User: The target is Regulator of G-protein signaling 16, a tetrapod protein that helps switch off G-protein signals. Where does this 85-residue minibinder sit on it?

Target: MELRSGEPSGTVKEREKGKRAHRDSSREVLEWRESFDQLLKSKSGVNAFHTFLKTEFSEENLDFWLACEDFKKTRSKTKLASKANRIFEEFVQSEAPREVNIDHETREITRKNLSGATSACFNEAQAKTRTLMEKDSYPRFLKSASYQDMTKQATSRGTSKRSHT

Starting binder: SRAEAEAALPPEEKARNTAIVKAMIAEDKFLLREYAAQGMTADEIEAKLEEWVAENSKGYSDVLQAQLDRGLGRLMRLYRTELSQ

Co-folded model of the target and the binder:
């Protein structure tokens, strides 16, 4: 007797969840083109966009945006300062290992904010990075083969049974 | 096509190529900032970076060179978009 729906550490359970996630993600996929906000609100959308940005060697911009979202949730003032320095060193300072695309003025403003770091210290850099992705990378993502294939898969779910040929 | 050749690369070679491209783009970003500080226009910067890439990518396979060229093109597209903000 085969345990298809049992609780093994097997792929059967993942495939069942994958199918249901696919249908939910299929509806979300069509919504992602309505706005960049819709894409960023979707976990699967962020994952798909991240994968696309890697093909363009620019995923650090999204990673910075996500790090800033997480940073805003920091409640400890002690941890806030240490996290702010780590984010700045990783993404913002000149020659950072994952340097994001922002102008010199914004970089300098962010540097000054570190000496009295608040939850808002990255807001300007984060907003400019978000706008950069929205104006540049997001339109190309929507035209990408990967996204187009996702939309075709989403629209073909309603295909009648007669398309079995 | 070069896209087909890129897709067919072994996983280890894909990862190696990605690492090489990212290291080269990091140098491009550093030089971009130096040239911008000198007052160069985006067109002038792109020309200088293309020269640097040509000098520093000698011997790269056709696939790796195409990946690098794509990375530089995207860097300059992002930079020009940044300037328009």
């Amino acid at each position: 007797m085969e345990l298809r729906s049992g609780e093994p550490s097997g792929t059967v359970k993942e495939r069942e969840k994958g199918k249901r996630a696919h249908r939910d993600s299929s509806r979300e996929v069509l919504e992602w083109r309505e706005s960049f906000d819709q894409l960023l609100k979707s976990k699967s959308g962020v994952n798909a966009f991240h994968t696309f940005l890697k093909t363009e060697f620019s995923e650090e911009n999204l990673d910075f945006w996500l790090a800033c979202e997480d940073f805003k949730k920091t409640r400890s003032k002690t941890k806030l300062a240490s996290k702010a320095n780590r984010i700045f060193e990783e993404f913002v300072q000149s020659e950072a290992p994952r340097e994001v695309n922002i102008d010199h003025e914004t970089r300098e403003i962010t540097r000054k904010n570190l000496s009295g770091a608040t939850s808002a210290c990255f807001n300007e850099a984060q907003a400019k990075t978000r706008t950069l992705m929205e104006k540049d990378s997001y339109p190309r993502f929507l035209k990408s083969a990967s996204y187009q294939d996702m939309t075709k898969q989403a629209t073909s779910r309603g295909t009648s049974k007669r398309s079995h040929t | 096509s070069r896209a087909e050749a890129e897709a067919a690369l072994p996983p280890e070679e894909k990862a190696r190529n990605t690492a090489i491209v990212k290291a080269m783009i990091a140098e491009d970003k550093f030089l971009l900032r130096e040239y911008a500080a000198q007052g160069m226009t985006a067109d002038e910067i792109e020309a200088k970076l293309e020269e640097w890439v040509a000098e520093n990518s000698k011997g790269y396979s056709d696939v790796l060179q195409a990946q690098l060229d794509r990375g530089l093109g995207r860097l300059m597209r992002l930079y020009r978009t940044e300037l328009s903000q």

Advisor: The site spans an acidic stretch around target Phe57, loops containing Glu99 and Asn101, and a helix bearing Leu132, Asp136 and Arg140. The binder faces it with helices 2 and 4. All structures and binding effects here are computed, with nothing measured in an experiment.

User: What does Lys29Tyr do in the binder's helix 2?

Advisor: Predicted binding is weaker than for the start. Lys29 forms a salt bridge with target Glu60 and a hydrogen bond to the backbone of Glu99. With tyrosine, the binder cannot be placed reliably, perhaps because this acidic patch needs a positive partner.

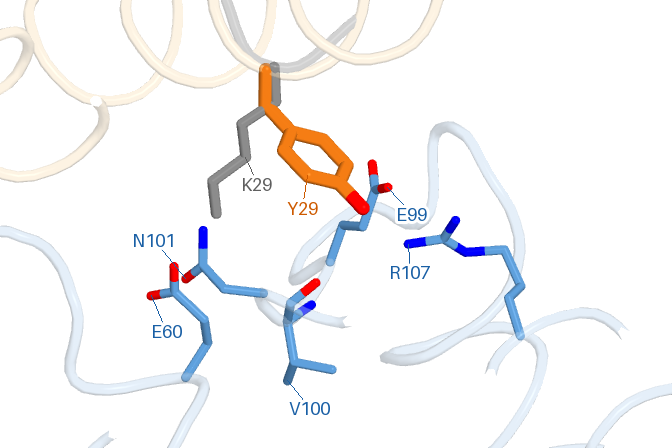
Lys29Tyr overlaid on the earlier pose, with the old side chain gray, the new one orange, and target residues including Glu60 and Glu99 blue. Each close-up shows one of several predicted models, with close polar atoms joined by dashes; a bond that most other predictions lack is treated as absent in the text.

User: And Arg70Lys, in helix 4?

Advisor: It is computed to be unfavorable. Arg70 only grazes target Thr55 and Phe57, yet the lysine variant has no dependable pose. The charge is unchanged, and such light contacts do not explain the result.

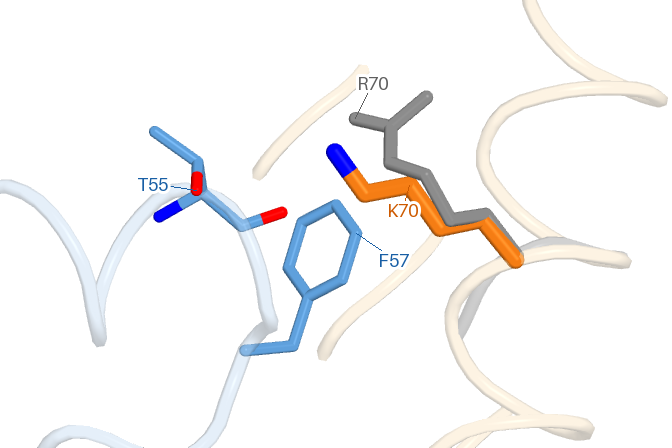
Arg70Lys overlaid on the earlier pose, beside target Thr55 and Phe57.

User: What about Arg77Glu, further along that helix?

Advisor: This variant is less likely to bind, by the model. Arg77 pairs with target Asp136 while resting against the similarly charged Arg140. Glutamate leaves the binder's placement uncertain, and repulsion from Asp136 may outweigh any attraction to Arg140.

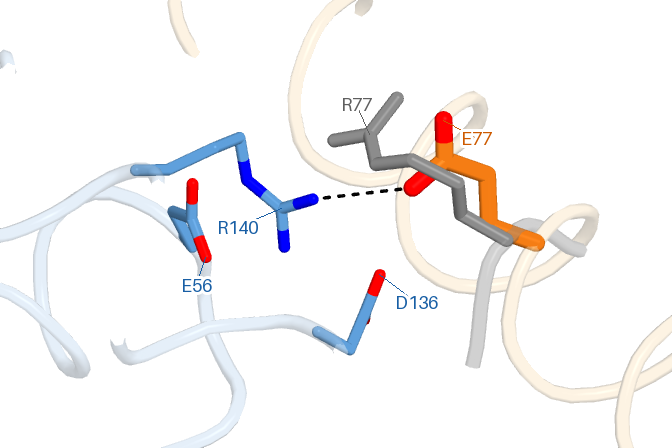
Arg77Glu with target Glu56, Asp136 and Arg140.

User: How does Arg74Asp fare, one turn back?

Advisor: It is expected to reduce affinity, so the start remains the current lead. Arg74 lies against target Glu56 and forms a salt bridge with it. Aspartate would bring negative charges together, a plausible reason why no convincing pose emerges.

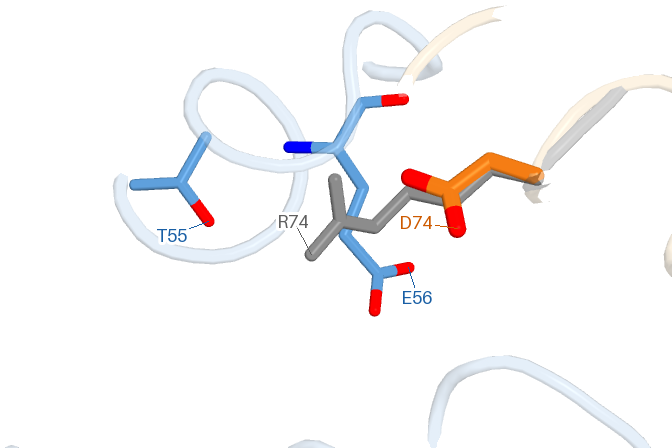
Arg74Asp overlaid on the earlier pose, near target Thr55 and Glu56.

User: What happens with Thr18Tyr in helix 2?

Advisor: Predicted binding is much stronger, and this becomes the current lead. Threonine hardly reaches target Phe57, whereas tyrosine lies against Phe57 and Lys54 and hydrogen-bonds to Glu59. Binder Lys22 and Ile25 also settle against Phe57, with Lys22 bonding to its backbone. The larger ring probably fills unused space while carrying a hydroxyl out to a polar partner.

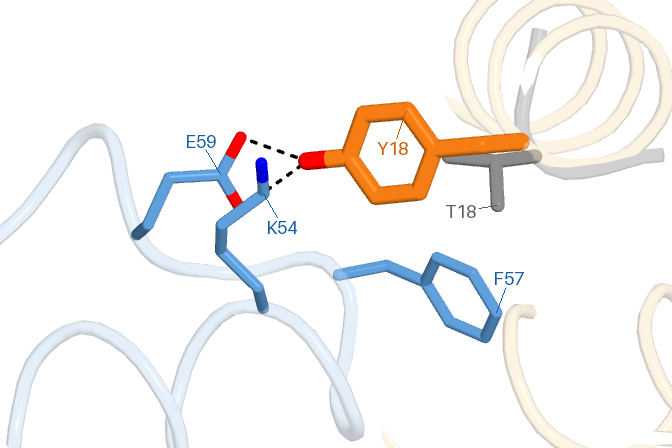
Thr18Tyr with target Lys54, Phe57 and Glu59.

User: With Tyr18 in place, what does Leu78His do in helix 4?

Advisor: It is computed to be highly unfavorable. Leucine nestles among target Asn101, Leu132 and Asp136. Histidine hydrogen-bonds to Asn101, Asp136 and Ser137, but binder Arg77 loses its salt bridge to Asp136, and binder Thr81 its hydrogen bond there. The new bonds may not repay those losses and the cost of burying a polar ring.

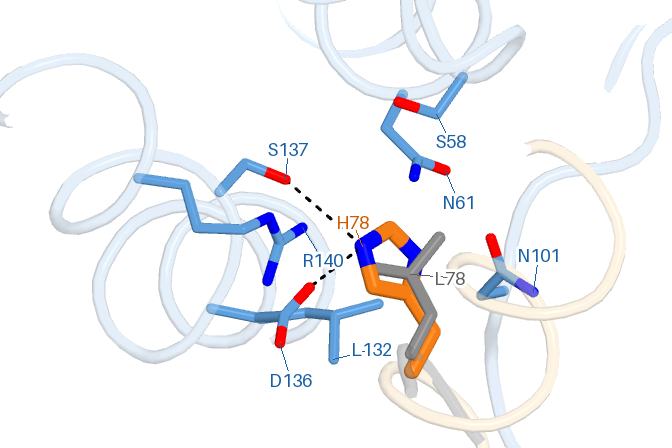
Leu78His among target residues including Asn101, Leu132, Asp136 and Ser137.

User: And Ile25His, in helix 2?

Advisor: The model makes this less likely to bind than the current lead. Histidine keeps isoleucine's contact with target Phe57 and adds a hydrogen bond to its backbone. However, binder Lys22 loses its own bond to that backbone, and Tyr18 trades target Glu59 for the backbone of Lys54. Histidine seems to unsettle its neighbors.

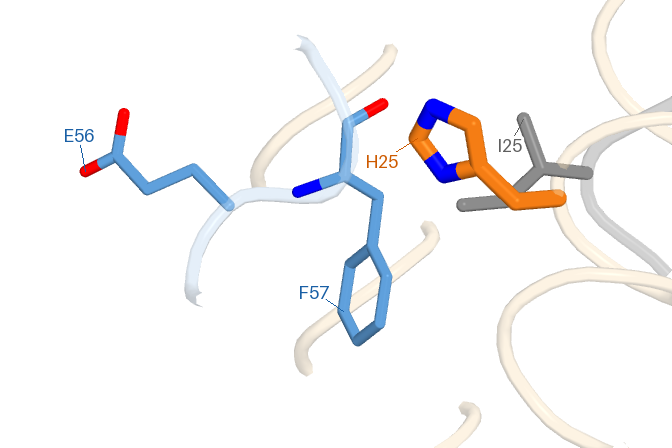
Ile25His beside target Glu56 and Phe57.

User: What about Ile25Phe?

Advisor: A large drop in affinity is expected. Unlike isoleucine, phenylalanine holds no lasting contact with target Phe57 or its surroundings. The salt bridges from binder Lys29 to target Glu60 and binder Arg74 to target Glu56 also disappear, suggesting that the ring disturbs how both helices sit.

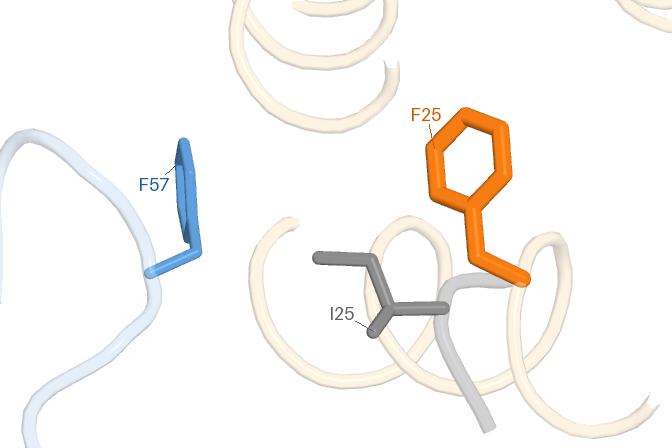
Ile25Phe with target Phe57.

User: How does Leu78Ala compare with the current lead?

Advisor: Its predicted binding is weaker. Alanine still touches target Leu132 but no longer reaches Asn101 or Asp136, and binder Thr81 loses its hydrogen bond to Asp136. A methyl group probably leaves this space underfilled.

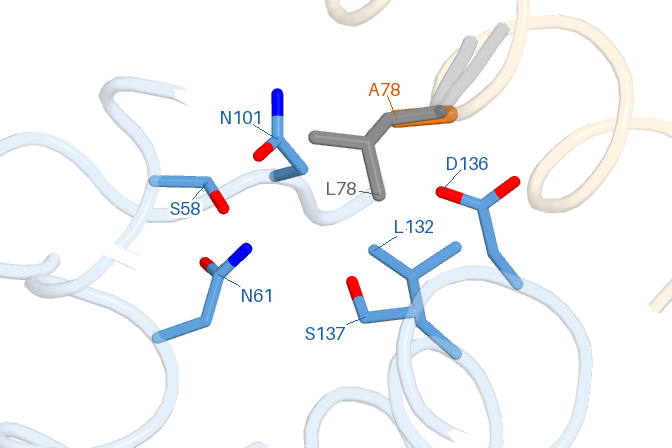
Leu78Ala with target residues including Asn101, Leu132 and Asp136.

User: What does Arg70Trp do?

Advisor: It makes the design far less likely to bind, by the model. In the current lead, Arg70 hydrogen-bonds to the backbone of target Thr55 and leans on Phe57. Tryptophan rests on Glu56 instead, and binder Arg74 loses its salt bridge there, possibly through crowding by the bulky ring.

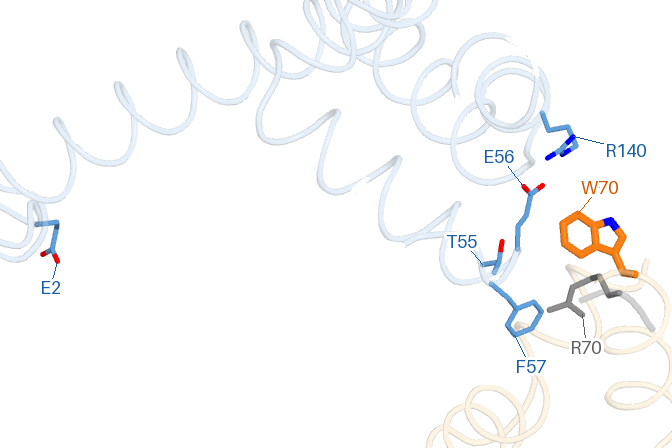
Arg70Trp with target residues including Thr55, Glu56 and Phe57.

User: And Arg74Thr?

Advisor: This mutation is expected to enhance affinity, and it joins Tyr18 in the current lead. Threonine gives up the salt bridge to target Glu56 but stays against that residue and hydrogen-bonds to its backbone. Binder Arg77 takes over the bridge, and Gln67 gains contact with target Phe57, although Thr81 lets go of target Asp136. Removing a positive charge near target Arg140 may also help, without aspartate's likely repulsion from Glu56.

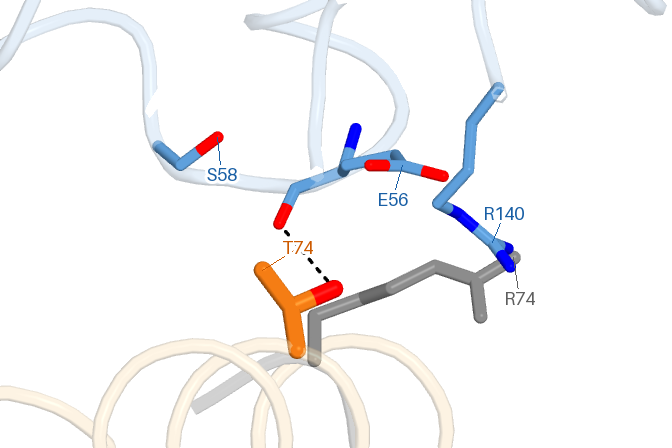
Arg74Thr with target Glu56, Ser58 and Arg140.

User: What does Leu78His do on this background?

Advisor: It is computed to be unfavorable. Histidine retains leucine's packing against target Asn101, Leu132 and Asp136 and adds hydrogen bonds to Asn101 and Asp136. The contacts alone do not explain the decline, though stripping water from a polar ring could.

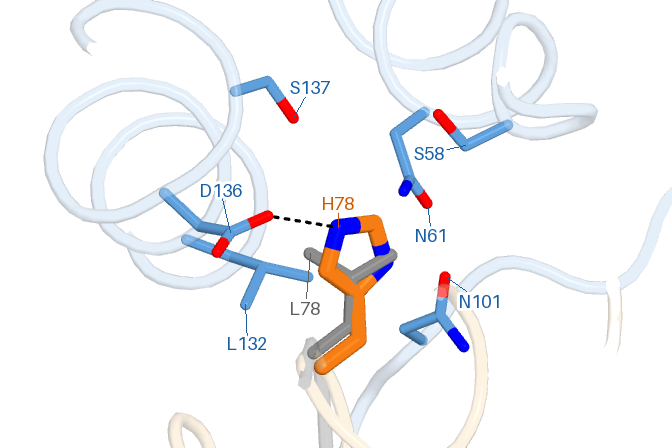
Leu78His with target residues including Asn61, Asn101, Leu132 and Asp136.

User: How about Arg33Tyr in helix 2?

Advisor: Predicted binding is about the same, so Arg33 stays. Arginine touches target Ser94 and pairs with Glu99, but sits near the positive Arg107. Tyrosine instead lies along Asn101, Ile102 and Asp103, bonding to the Ile102 backbone, while binder Glu82 loses its packing on that loop. Gains and losses appear to cancel.

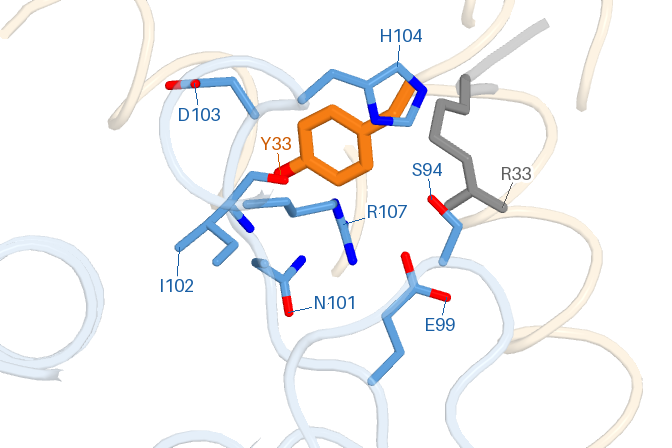
Arg33Tyr with target residues including Ser94, Glu99, Ile102 and Arg107.

User: And Pro10Thr, in a binder loop?

Advisor: It is computed to be neutral and is not kept. Neither residue has a persistent contact with the target. Binder Leu78 loses contact with target Leu132, at no evident cost.

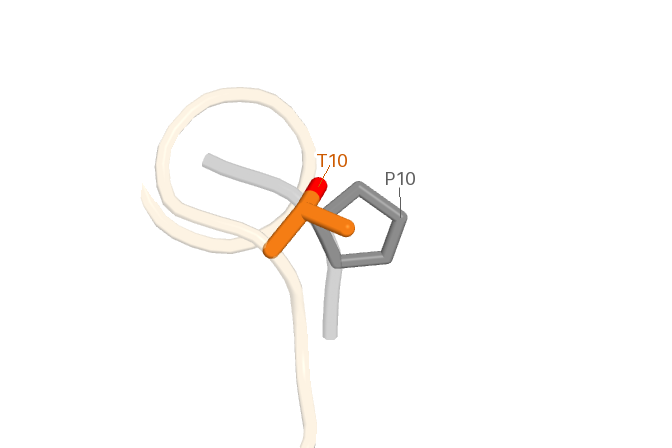
Pro10Thr, with no target residue near enough to draw.

User: What happens with Arg70Ile?

Advisor: Expected affinity hardly changes, and the current lead stands. Arginine's hydrogen bond to the backbone of target Thr55 gives way to isoleucine packing against Phe57, apparently an even exchange.

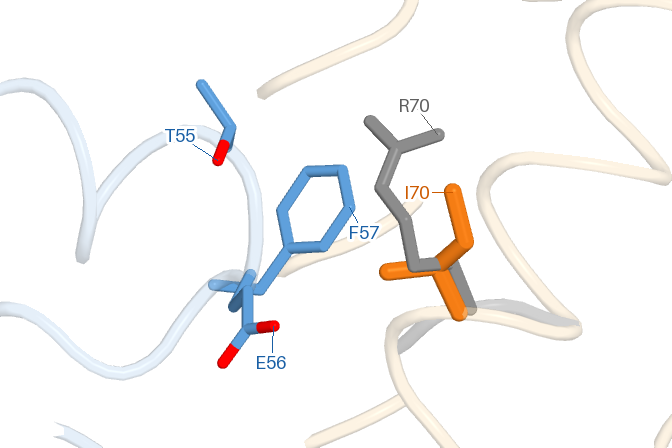
Arg70Ile beside target Thr55, Glu56 and Phe57.

User: What about Leu78Trp?

Advisor: Predicted binding is much weaker. Tryptophan keeps contact with target Asn101 and Leu132, reaches Asn61 and Met133, and hydrogen-bonds to Asp136. Meanwhile, binder Arg33, Arg77 and Gln85 lose packing against target Ser94, Asp136 and Thr131, respectively. The large ring may wedge the surrounding interface apart.

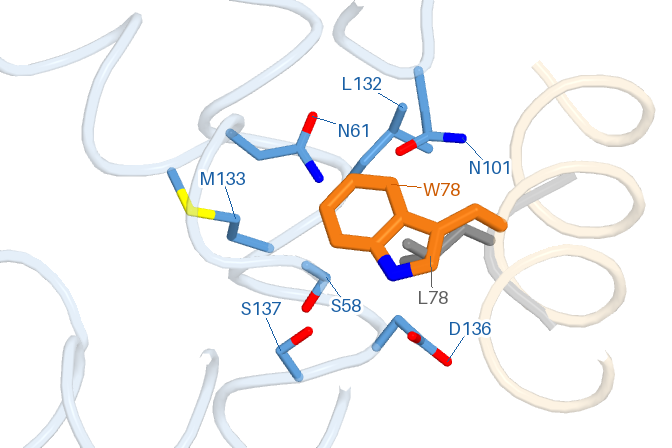
Leu78Trp among target residues including Asn61, Asn101, Leu132, Met133 and Asp136.

User: And Glu82Tyr, in helix 4?

Advisor: The variant is about as likely to bind, by the model, and is not carried forward. Glutamate touches target Ile102 and Asp103 and bonds to the Asp103 backbone, despite sharing that residue's charge. Tyrosine keeps only the packing against Asp103, so relief from repulsion may offset the lost contacts.

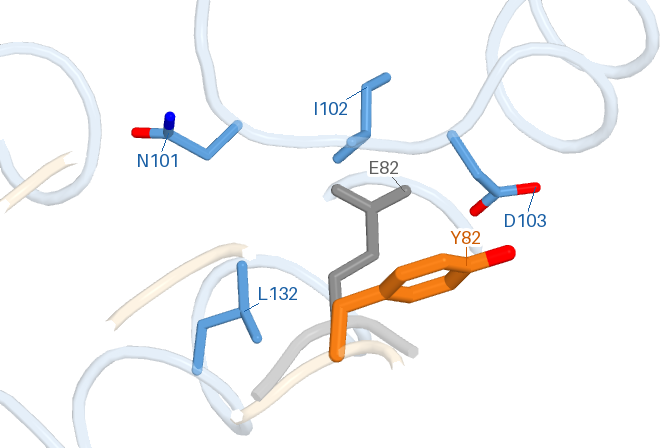
Glu82Tyr with target Asn101, Ile102, Asp103 and Leu132.

User: Which design comes out best overall?

Advisor: Thr18Tyr + Arg74Thr, whose predicted binding is far stronger than the start's and whose interface is modelled with confidence.

Final binder: SRAEAEAALPPEEKARNYAIVKAMIAEDKFLLREYAAQGMTADEIEAKLEEWVAENSKGYSDVLQAQLDRGLGTLMRLYRTELSQ

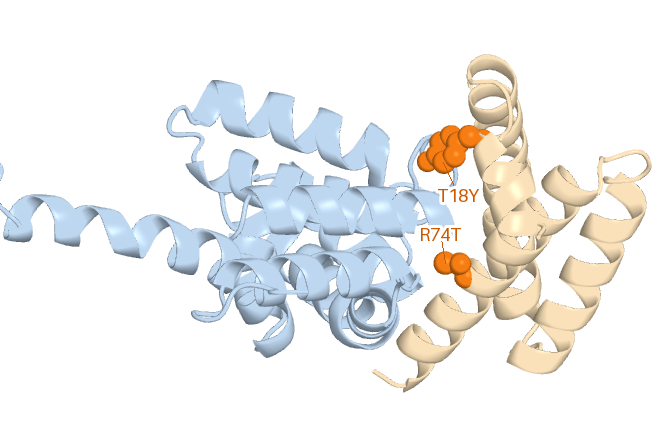
The final complex, with the target pale blue, the binder pale orange, and the Thr18Tyr + Arg74Thr side chains as orange spheres.

User: So what does this target want from a binder?

Advisor: On binder helix 2, the predictions favor enclosing target Phe57 with Tyr18, Val21 and Lys22, the tyrosine also bonding to target Glu59. Positive Lys22 and Lys29 suit the acidic patch around target Glu60, and isoleucine is preferred to either ring tried at binder position 25.

On helix 4, they favor a small, neutral, polar threonine at 74, arginine at 77 to bridge target Glu56 and Asp136, and a medium-sized, nonpolar leucine at 78. Binder positions 33 and 82 tolerate tyrosine, while 70 accepts arginine or isoleucine but fares worse with lysine or tryptophan.

The predictions argue against acidic residues at 74 or 77, tyrosine at 29, and a much smaller, larger or more polar side chain at 78, where fit appears to matter more than added hydrogen bonds.